User: The target is a xylose isomerase-like TIM barrel domain-containing protein, and the starting design is a 66-residue minibinder.

Target: MLANRLSISSWSLHRCLGPLRWTYWNTETKRQDTHIQDQPQELELLALPQEAARRGLRYLELCHFHFPSTTDEYLRELKQAFLAADIVFHTLLVDYGDISSPDEERRASDIRYLTEWVEIAAKSGARAIRIVAGEQPAGDVEATQRCGEALRQLQQAAAQLGVEIVTENFRELTSTLESWTRVMDTMEPGFRTIVDFGNLHFEEKLSGIAYGAPLAHSIHAKPAYDENGELDTEDFARLLAVLRETNCDVPISVIFDREGDMWAGIEKIKQEILKN

Starting binder: MRVFLKDREGKITELSEEEAEEKLKELKKSGQQSSQPYIPDALLQLGADFKSKRNDDFELLIVSEE

Here is the predicted structure of the unmutated complex.
């Protein structure tokens, strides 16, 4: 039943969960740094699993920029919040890193940073961590090879911790079906990806979902909207039908990132998924 | 407020106020989507807040000057 697969991304609540703690590469200090962008705090991250359970969800994914702390104590509390609510923490999303970078110093530093987040994923009880494939141009084959090598290094670190490394059709290196396929082809069979509906160009949406669904770790179900702000239900139904035709059975994360009440936006998408 | 345009090839250019207004209207007509933003490290290093809006052809990075 689709209802048993429903998830949300914490991004679907990005105006409700407090500050966004963006990671960036600081070119002056040659290390990662943080920019804090304020957002209303209507719900604590530790309270999100219980709220998700109340709303009928079984799964959650969390963006790294919503973590107010990464201390062992906090991560233990977060893991306990998921367990108490009977919600599966299926993915920690790290929205930082260019493991495809030709700058060896930056790339090595990013791999060390991401390895720390693999450990954070393990300590907080996430089943998987999503690593961005890279910011290099989609046609850059050498960048693709650097990305694959970095992903395999991260897999080695993650294997001892019981955390799966996944990627996504997200950001430059995987911004086209061709380039996404090329990254996936650098990995051994069984390597999985998030399939994001909203990151596929219009001409590649159906074919991209058909390609990605057999390889999916999870789905980001992000609908299109028309010029009046209404959800394009016919388009969304077509995308969901591709999932059904591939017998894809992984978690489906509702992605809402438009203006307005975020829970109301999530509910509308959830109801469209359940109609299919 | 500063607005940057990123095209499908990844090229980023800063827009004038008039250009930004026209691109925002174009986004509305094409079924604008908010997006989890791609934010260049240089913009984050400046400490500015931002948001992103896009369609199939381009993304606007809207940076708060405050």
């Amino acid at each position: 039943m689709l209802a048993n697969r429903l998830s949300i991304s914490s991004w679907s609540l990005h105006r409700c969960l407090g500050p966004l703690r963006w990671t960036y590469w600081n070119t002056e200090t040659k290390r990662q740094d943080t920019h804090i962008q304020d957002q209303p705090q209507e719900l604590e991250l530790l309270a999100l699993p219980q709220e998700a359970a109340r709303r009928g969800l079984r799964y959650l994914e969390l963006c790294h920029f919503h973590f107010p702390s990464t201390t062992d104590e906090y991560l233990r509390e977060l893991k306990q919040a998921f367990l108490a609510a009977d919600i599966v923490f299926h993915t920690l999303l790290v929205d930082y890193g260019d493991i495809s970078s030709p700058d060896e110093e930056r790339r090595a530093s990013d791999i060390r940073y991401l390895t720390e987040w693999v450990e954070i994923a393990a300590k907080s009880g996430a089943r998987a961590i999503r690593i961005v494939a890279g910011e290099q141009p989609a046609g850059d084959v050498e960048a693709t090879q650097r990305c694959g090598e970095a992903l395999r290094q991260l897999q080695q670190a993650a294997a001892q911790l019981g955390v799966e490394i996944v990627t996504e059709n997200f950001r430059e290196l995987t911004s086209t079906l061709e380039s996404w396929t090329r990254v996936m082809d650098t990995m051994e069979p069984g390597f999985r990806t998030i399939v994001d509906f909203g990151n596929l160009h219009f001409e590649e949406k159906l074919s991209g979902i058909a390609y990605g669904a057999p390889l999916a770790h999870s789905i980001h179900a992000k609908p299109a909207y028309d010029e009046n702000g209404e959800l394009d239900t016919e388009d969304f139904a077509r995308l969901l039908a591709v999932l059904r035709e591939t017998n894809c059975d992984v978690p489906i994360s509702v992605i809402f990132d438009r203006e307005g009440d975020m829970w109301a936006g999530i509910e509308k998408i959830k109801q469209e998924i359940l109609k299919n | 407020m500063r607005v940057f345009l990123k095209d499908r090839e990844g090229k980023i250019t800063e827009l004038s106020e008039e250009e930004a207004e026209e691109k925002l209207k174009e986004l509305k007509k094409s079924g604008q989507q908010s997006s989890q933003p791609y934010i260049p490290d240089a913009l984050l290093q400046l400490g500015a807040d931002f948001k992103s809006k896009r369609n199939d052809d381009f993304e606007l990075l809207i940076v708060s000057e405050e």

How does the binder sit?

Advisor: Its loop residues Q36, P37 and I39 cover target W11 and W22. Its second helix lays D41, L44 and Q45 along the target strand around Y24, and binder A48 to F50 hydrogen-bond with target H35 and Q37. Elsewhere, binder R54 and D56 reach the target stretch from G198 to F202. All structures and binding effects here are computed and would need experimental confirmation.

User: Take the best design so far as the baseline. Is the binder improved by A48V and F50H?

Advisor: It appears not; predicted binding worsens. Both positions keep their backbone hydrogen bonds, to target H35 and Q37 respectively, and binder H50 still rests against target W22. The more polar histidine may suit that tryptophan less well, though the two substitutions are not separated.

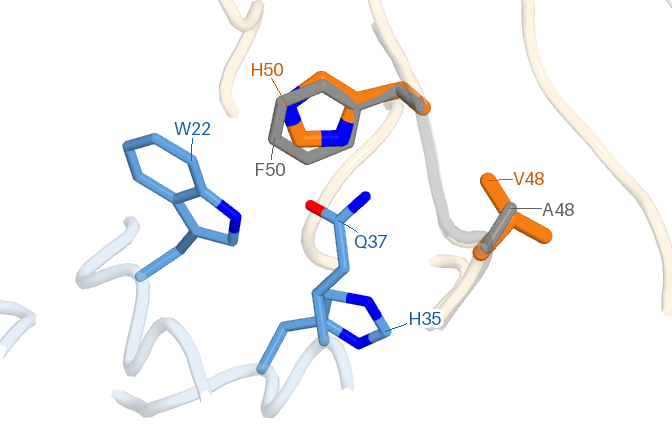
A48V and F50H by target W22, H35 and Q37, with old side chains gray, new ones orange and target residues blue. In every panel, a dashed line is a polar contact in that particular model; a bond that most other predictions lack is treated as absent in the text.

User: Can the mutant with R54H and D56E out-bind the baseline?

Advisor: No, it is predicted to fall short. Binder R54 and D56 hydrogen-bond to the target backbone at G198 and F202, whereas neither replacement holds a lasting contact. Histidine may be too short and glutamate too long. The salt bridge from binder K6 to target E172 also disappears.

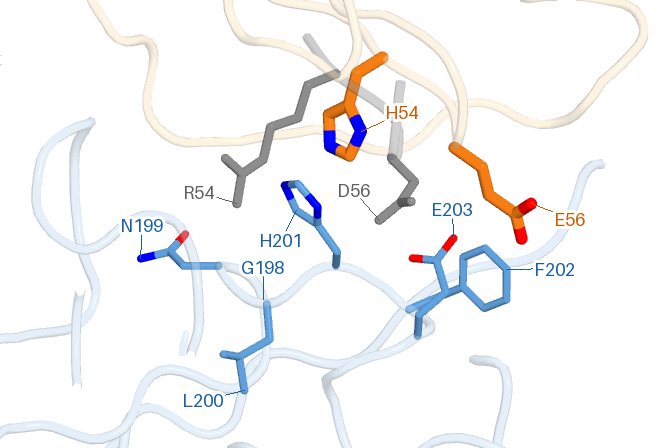
R54H and D56E beside the target stretch from G198 to E203.

User: Will the target be bound less tightly after L44I and D49G?

Advisor: No, about equally tightly in the model, so the baseline stays. Binder I44 keeps target Y24 and H35 but loses W22, and glycine gives up the aspartate's hydrogen bond to target H35. New contacts with that histidine from binder G47 and F50 may compensate.

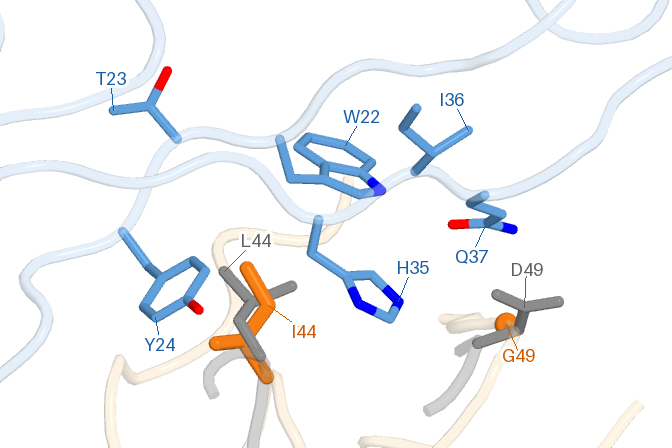
L44I and D49G near target W22, Y24, H35 and Q37.

User: Briefly, what is the binding consequence of Q36S with D41F?

Advisor: A large predicted decline. In the baseline, binder Q36 hydrogen-bonds to target D95, while binder D41 pairs with target R106 and bonds to the backbone of target W25. Phenylalanine can do neither of the aspartate's polar jobs, a plausible cause, but the mutant cannot be placed reliably.

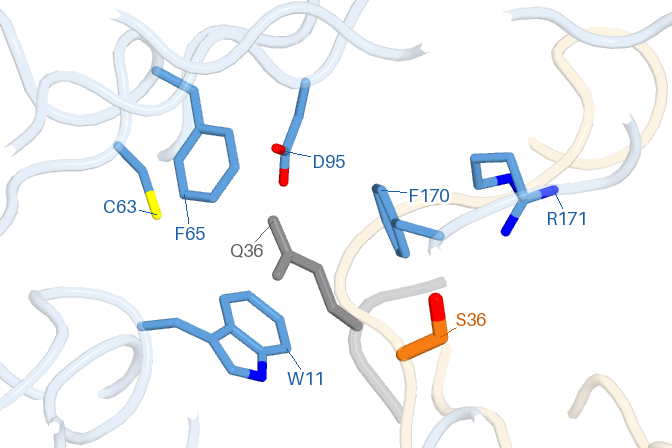
Q36S among target W11, F65, D95 and F170.

User: Were the binder to carry L44I and A48K, how would it fare?

Advisor: Likely on par with the baseline in predicted binding, so neither is kept. Binder I44 again loses target W22, and binder K48 only grazes target H35, to which the alanine's backbone bonds. Binder G47 and F50 again pick up that histidine, perhaps offsetting the losses.

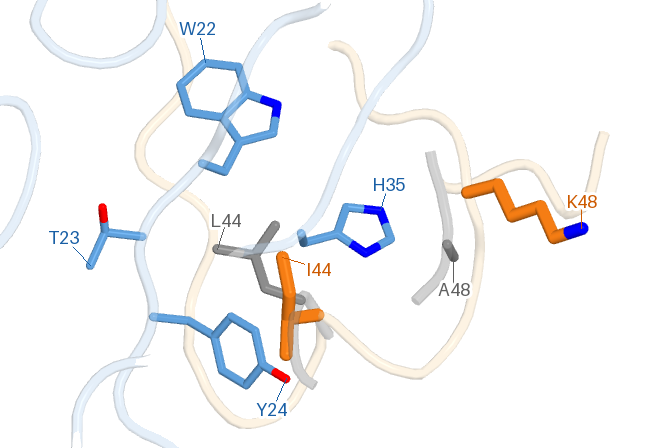
L44I and A48K near target W22, Y24 and H35.

User: Does the mutant with S35R and F50E lose affinity?

Advisor: Yes, predicted affinity is lost, and no dependable placement emerges. Binder S35 only brushes the target, whereas binder F50 lies against target W22. A charge may be a poor replacement for that ring, or arginine may fit badly near target K222.

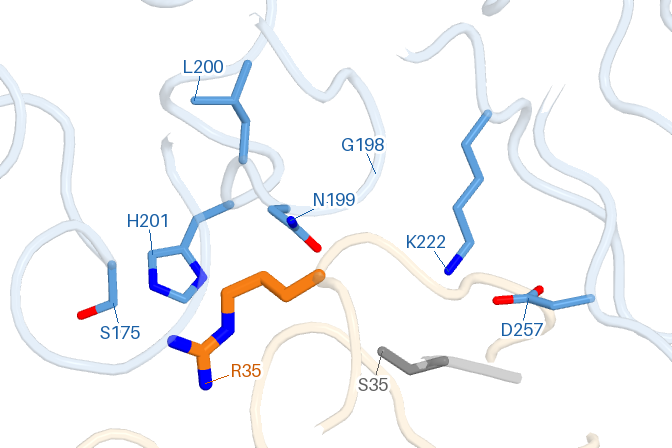
S35R, overlaid on the baseline pose, near target N199, K222 and D257.

User: Is the binder improved by S34R and L44I?

Advisor: Apparently not; modelled binding worsens. Binder R34 adds hydrogen bonds to the backbone of target D257 and R258, but brings its positive charge near target R15. Binder I44 loses target W22 as before. Since both earlier L44I mutants tie, the arginine is the likelier culprit, perhaps through repulsion.

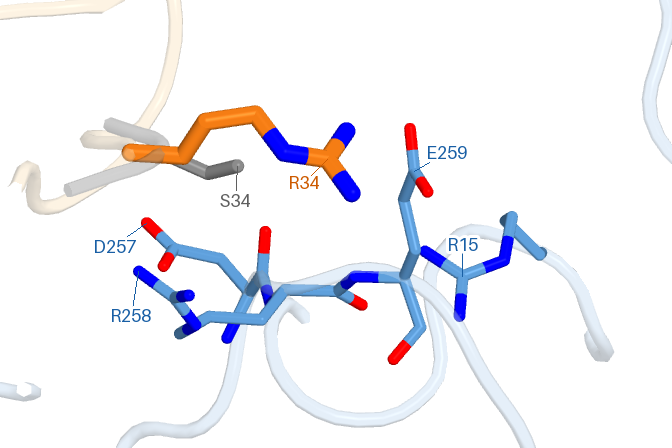
S34R beside target R15, D257 and R258.

User: Can A42M with Q45M out-bind the baseline?

Advisor: No, the prediction is a tie, and the baseline stands. Binder position 42 has no stable contact either way. Binder M45 gives up the glutamine's hydrogen bonds to target N26 and T27 but lies along target Y24, N26 and now E28, possibly an even trade.

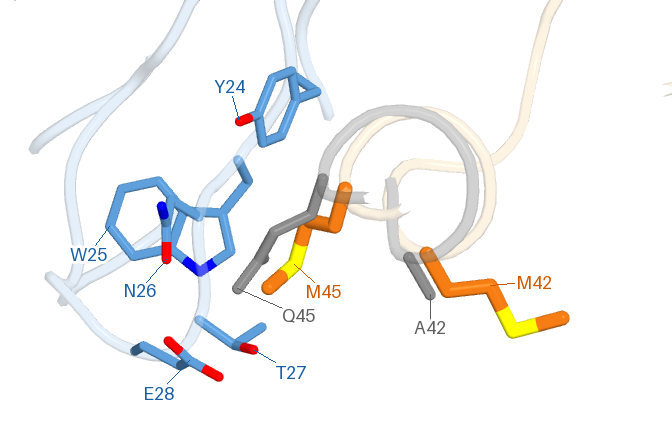
A42M and Q45M with target Y24 through E28.

User: Will the target be bound less tightly after K28Y and Q32S?

Advisor: Yes, far less tightly, by prediction. In the baseline, binder K28 skims target E227, and binder Q32 has a backbone hydrogen bond with target R258. The mutant's placement is uncertain, and these modest contacts do not explain so large a drop.

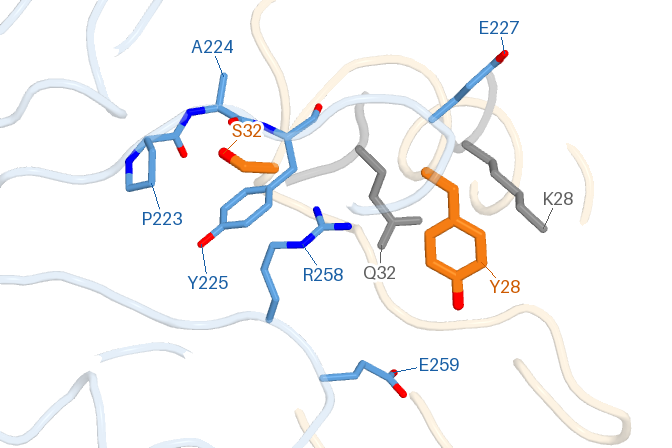
K28Y and Q32S, overlaid on the baseline pose, near target A224, E227 and R258.

User: What is predicted for binding with R8T and S35H?

Advisor: Decline. Binder R8 leans on target H201 and forms a salt bridge with target E203, which threonine cannot reproduce. Histidine also enlarges the lightly engaged binder S35. Either could matter, and the model settles on no clear arrangement.

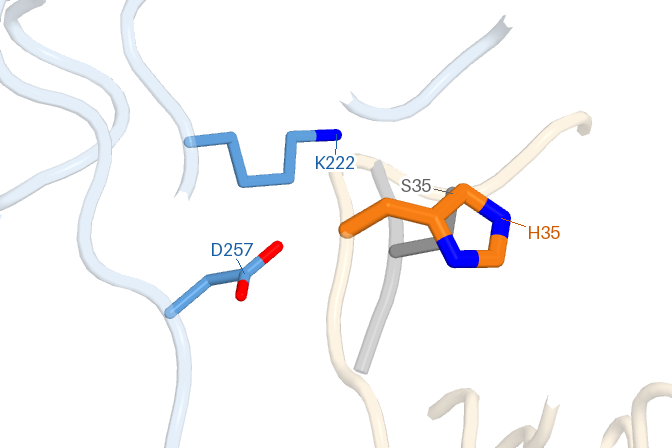
S35H near target K222 and D257.

User: How would a binder carrying K29R and I39T fare?

Advisor: Likely worse than the baseline, the prediction says, with no trustworthy bound position. Binder K29 hardly reaches target E227, and arginine keeps its charge. Binder I39 sits against target W22, so the smaller, more polar threonine may weaken a hydrophobic contact.

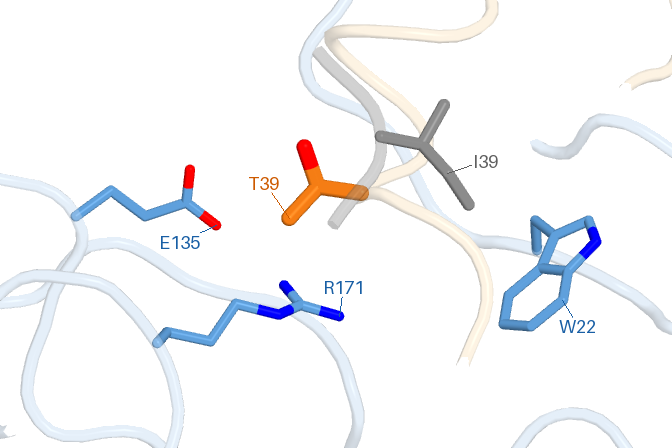
I39T near target W22, E135 and R171.

User: Does the mutant with P37V and L44Y lose affinity?

Advisor: Yes, computed affinity falls. Binder P37 nestles against target W11 and W22, and binder L44 against target W22, Y24 and H35. Valine may loosen the loop, or tyrosine may crowd its site, but the mutant's pose is too uncertain to tell.

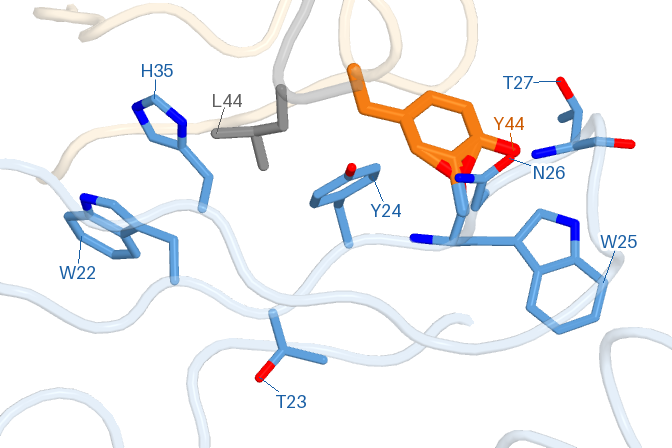
L44Y among target W22, Y24 and H35.

User: Is the binder improved by Q32Y and Q36S?

Advisor: It appears so; predicted binding strengthens, and this becomes the baseline. Binder Y32 trades a backbone hydrogen bond with target R258 for contact with target A224. Binder S36 gives up the bond to target D95, while neighbouring P37 gains target F65 and D95, suggesting that serine makes room for the proline. Q36S is thus acceptable here, which casts suspicion on D41F in the earlier pairing.

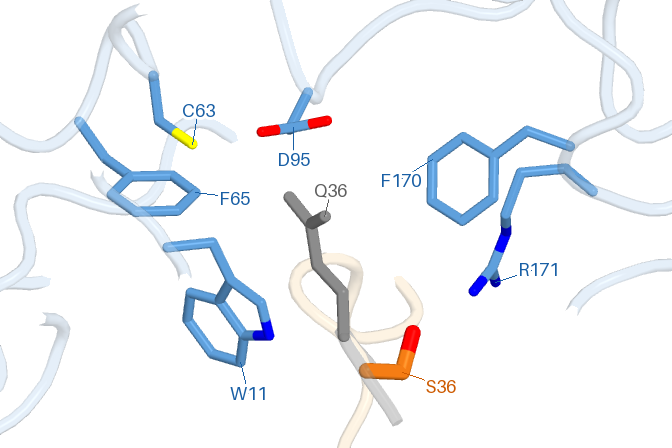
Q36S with target W11, F65, D95 and F170.

User: Can Q45M with A48V out-bind this baseline?

Advisor: Yes, it is predicted to, and both carry forward. Binder M45 again exchanges hydrogen bonds for a position along target Y24, N26 and E28, while binder V48 keeps the backbone bond to target H35. Extra nonpolar surface may help. Neither substitution wins in its earlier pairing, so partners or background seem to matter.

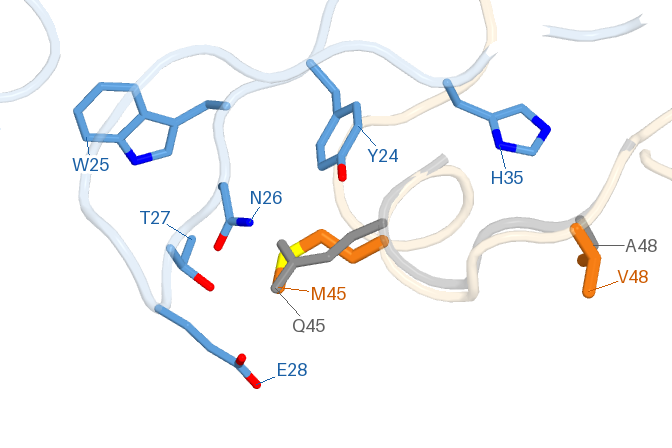
Q45M and A48V by target Y24, N26, E28 and H35.

User: Will the target be bound less tightly after Q33D and D49Y?

Advisor: Yes, much less tightly in the model, which finds no convincing placement. Binder Q33 lies at the edge of target D257 and E259, which could repel an aspartate. Binder D49 hydrogen-bonds to target H35 and touches target Q37, an arrangement that bulky tyrosine may disrupt.

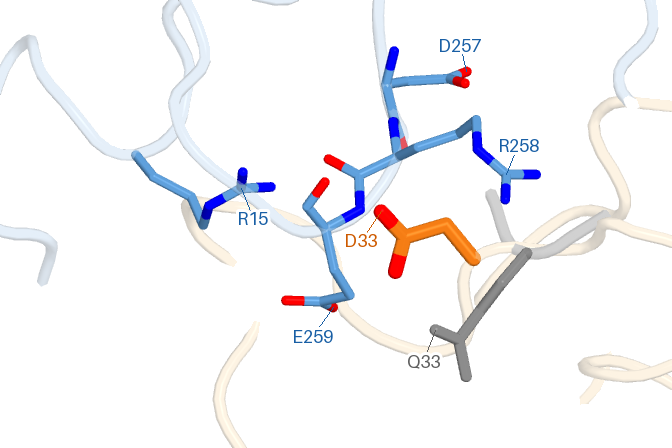
Q33D, overlaid on the baseline pose, near target R15, D257, R258 and E259.

User: Sum up the binding consequence of S36Q with V48A.

Advisor: A steep predicted decline. Binder Q36 regains its hydrogen bond to target D95, but binder P37 loses target F65 and F170 while recovering W22. Binder position 48 keeps its backbone bond. The proline's seating may matter more than the glutamine's bond, though losing valine could contribute.

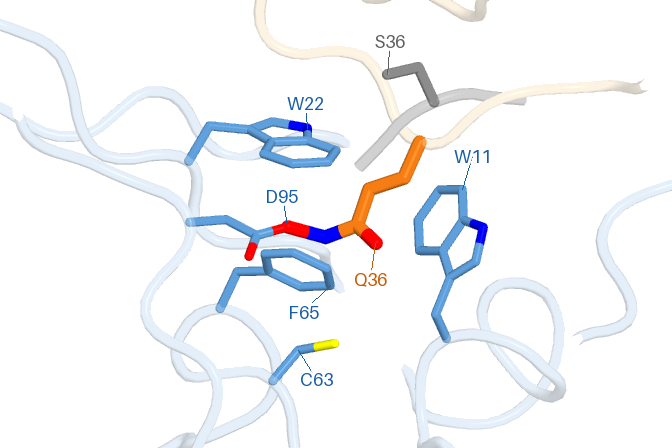
S36Q among target W11, W22, F65 and D95.

User: Were the binder to carry K51E and E59M, how would it fare?

Advisor: Likely better than the baseline in predicted binding, so both are kept. Neither strand position holds a consistent target contact before or after. Binder Y38 even loses contact with target E135, and binder D41 its bond to the backbone of target W25. The contacts do not explain this gain.

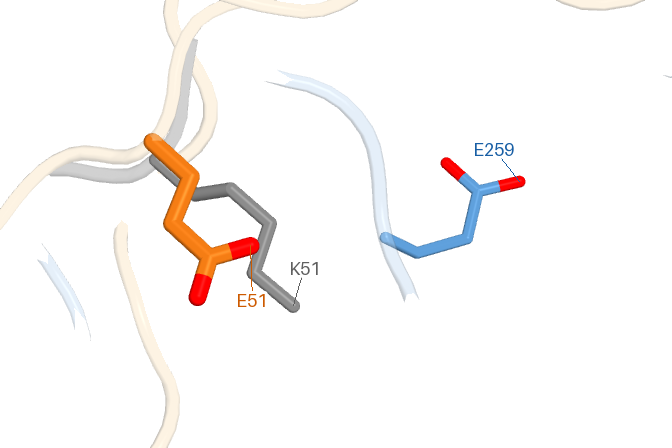
K51E with target E259.

User: Which design is best overall?

Advisor: The one carrying Q32Y, Q36S, Q45M, A48V, K51E and E59M. It is predicted to bind far better than the start, with a confidently modelled interface.

Final binder: MRVFLKDREGKITELSEEEAEEKLKELKKSGYQSSSPYIPDALLMLGVDFESKRNDDFMLLIVSEE

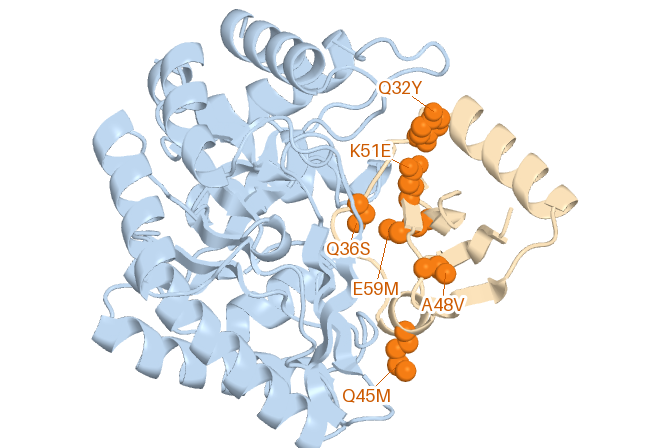
The final complex, with the target pale blue, the binder pale orange and side chains that differ from the start as orange spheres.

User: What does this target want from a binder?

Advisor: The predictions favor nonpolar side chains against its aromatic residues: binder P37 on target W11, F65 and F170, with a small serine before the proline; binder Y38 on target F170; binder I39 and L44 on target W22; and binder M45 along target Y24. They also favor keeping binder V48 and F50, whose backbones bond to target H35 and Q37.

Polar anchors surround these contacts. Binder D41 pairs with target R106, binder K6 with target E172, and binder R54 and D56 bond to the target backbone at G198 and F202. Binder Y32, E51 and M59 belong to favored pairs but have no clear role in the final interface.

Because substitutions come in pairs, individual blame is tentative. Still, the predictions argue against bulky or positive residues at binder positions 34 and 35, an acid at 33, polar replacements at 39 and 50, aromatics at 41, 44 and 49, and even similar-looking replacements at 54 and 56.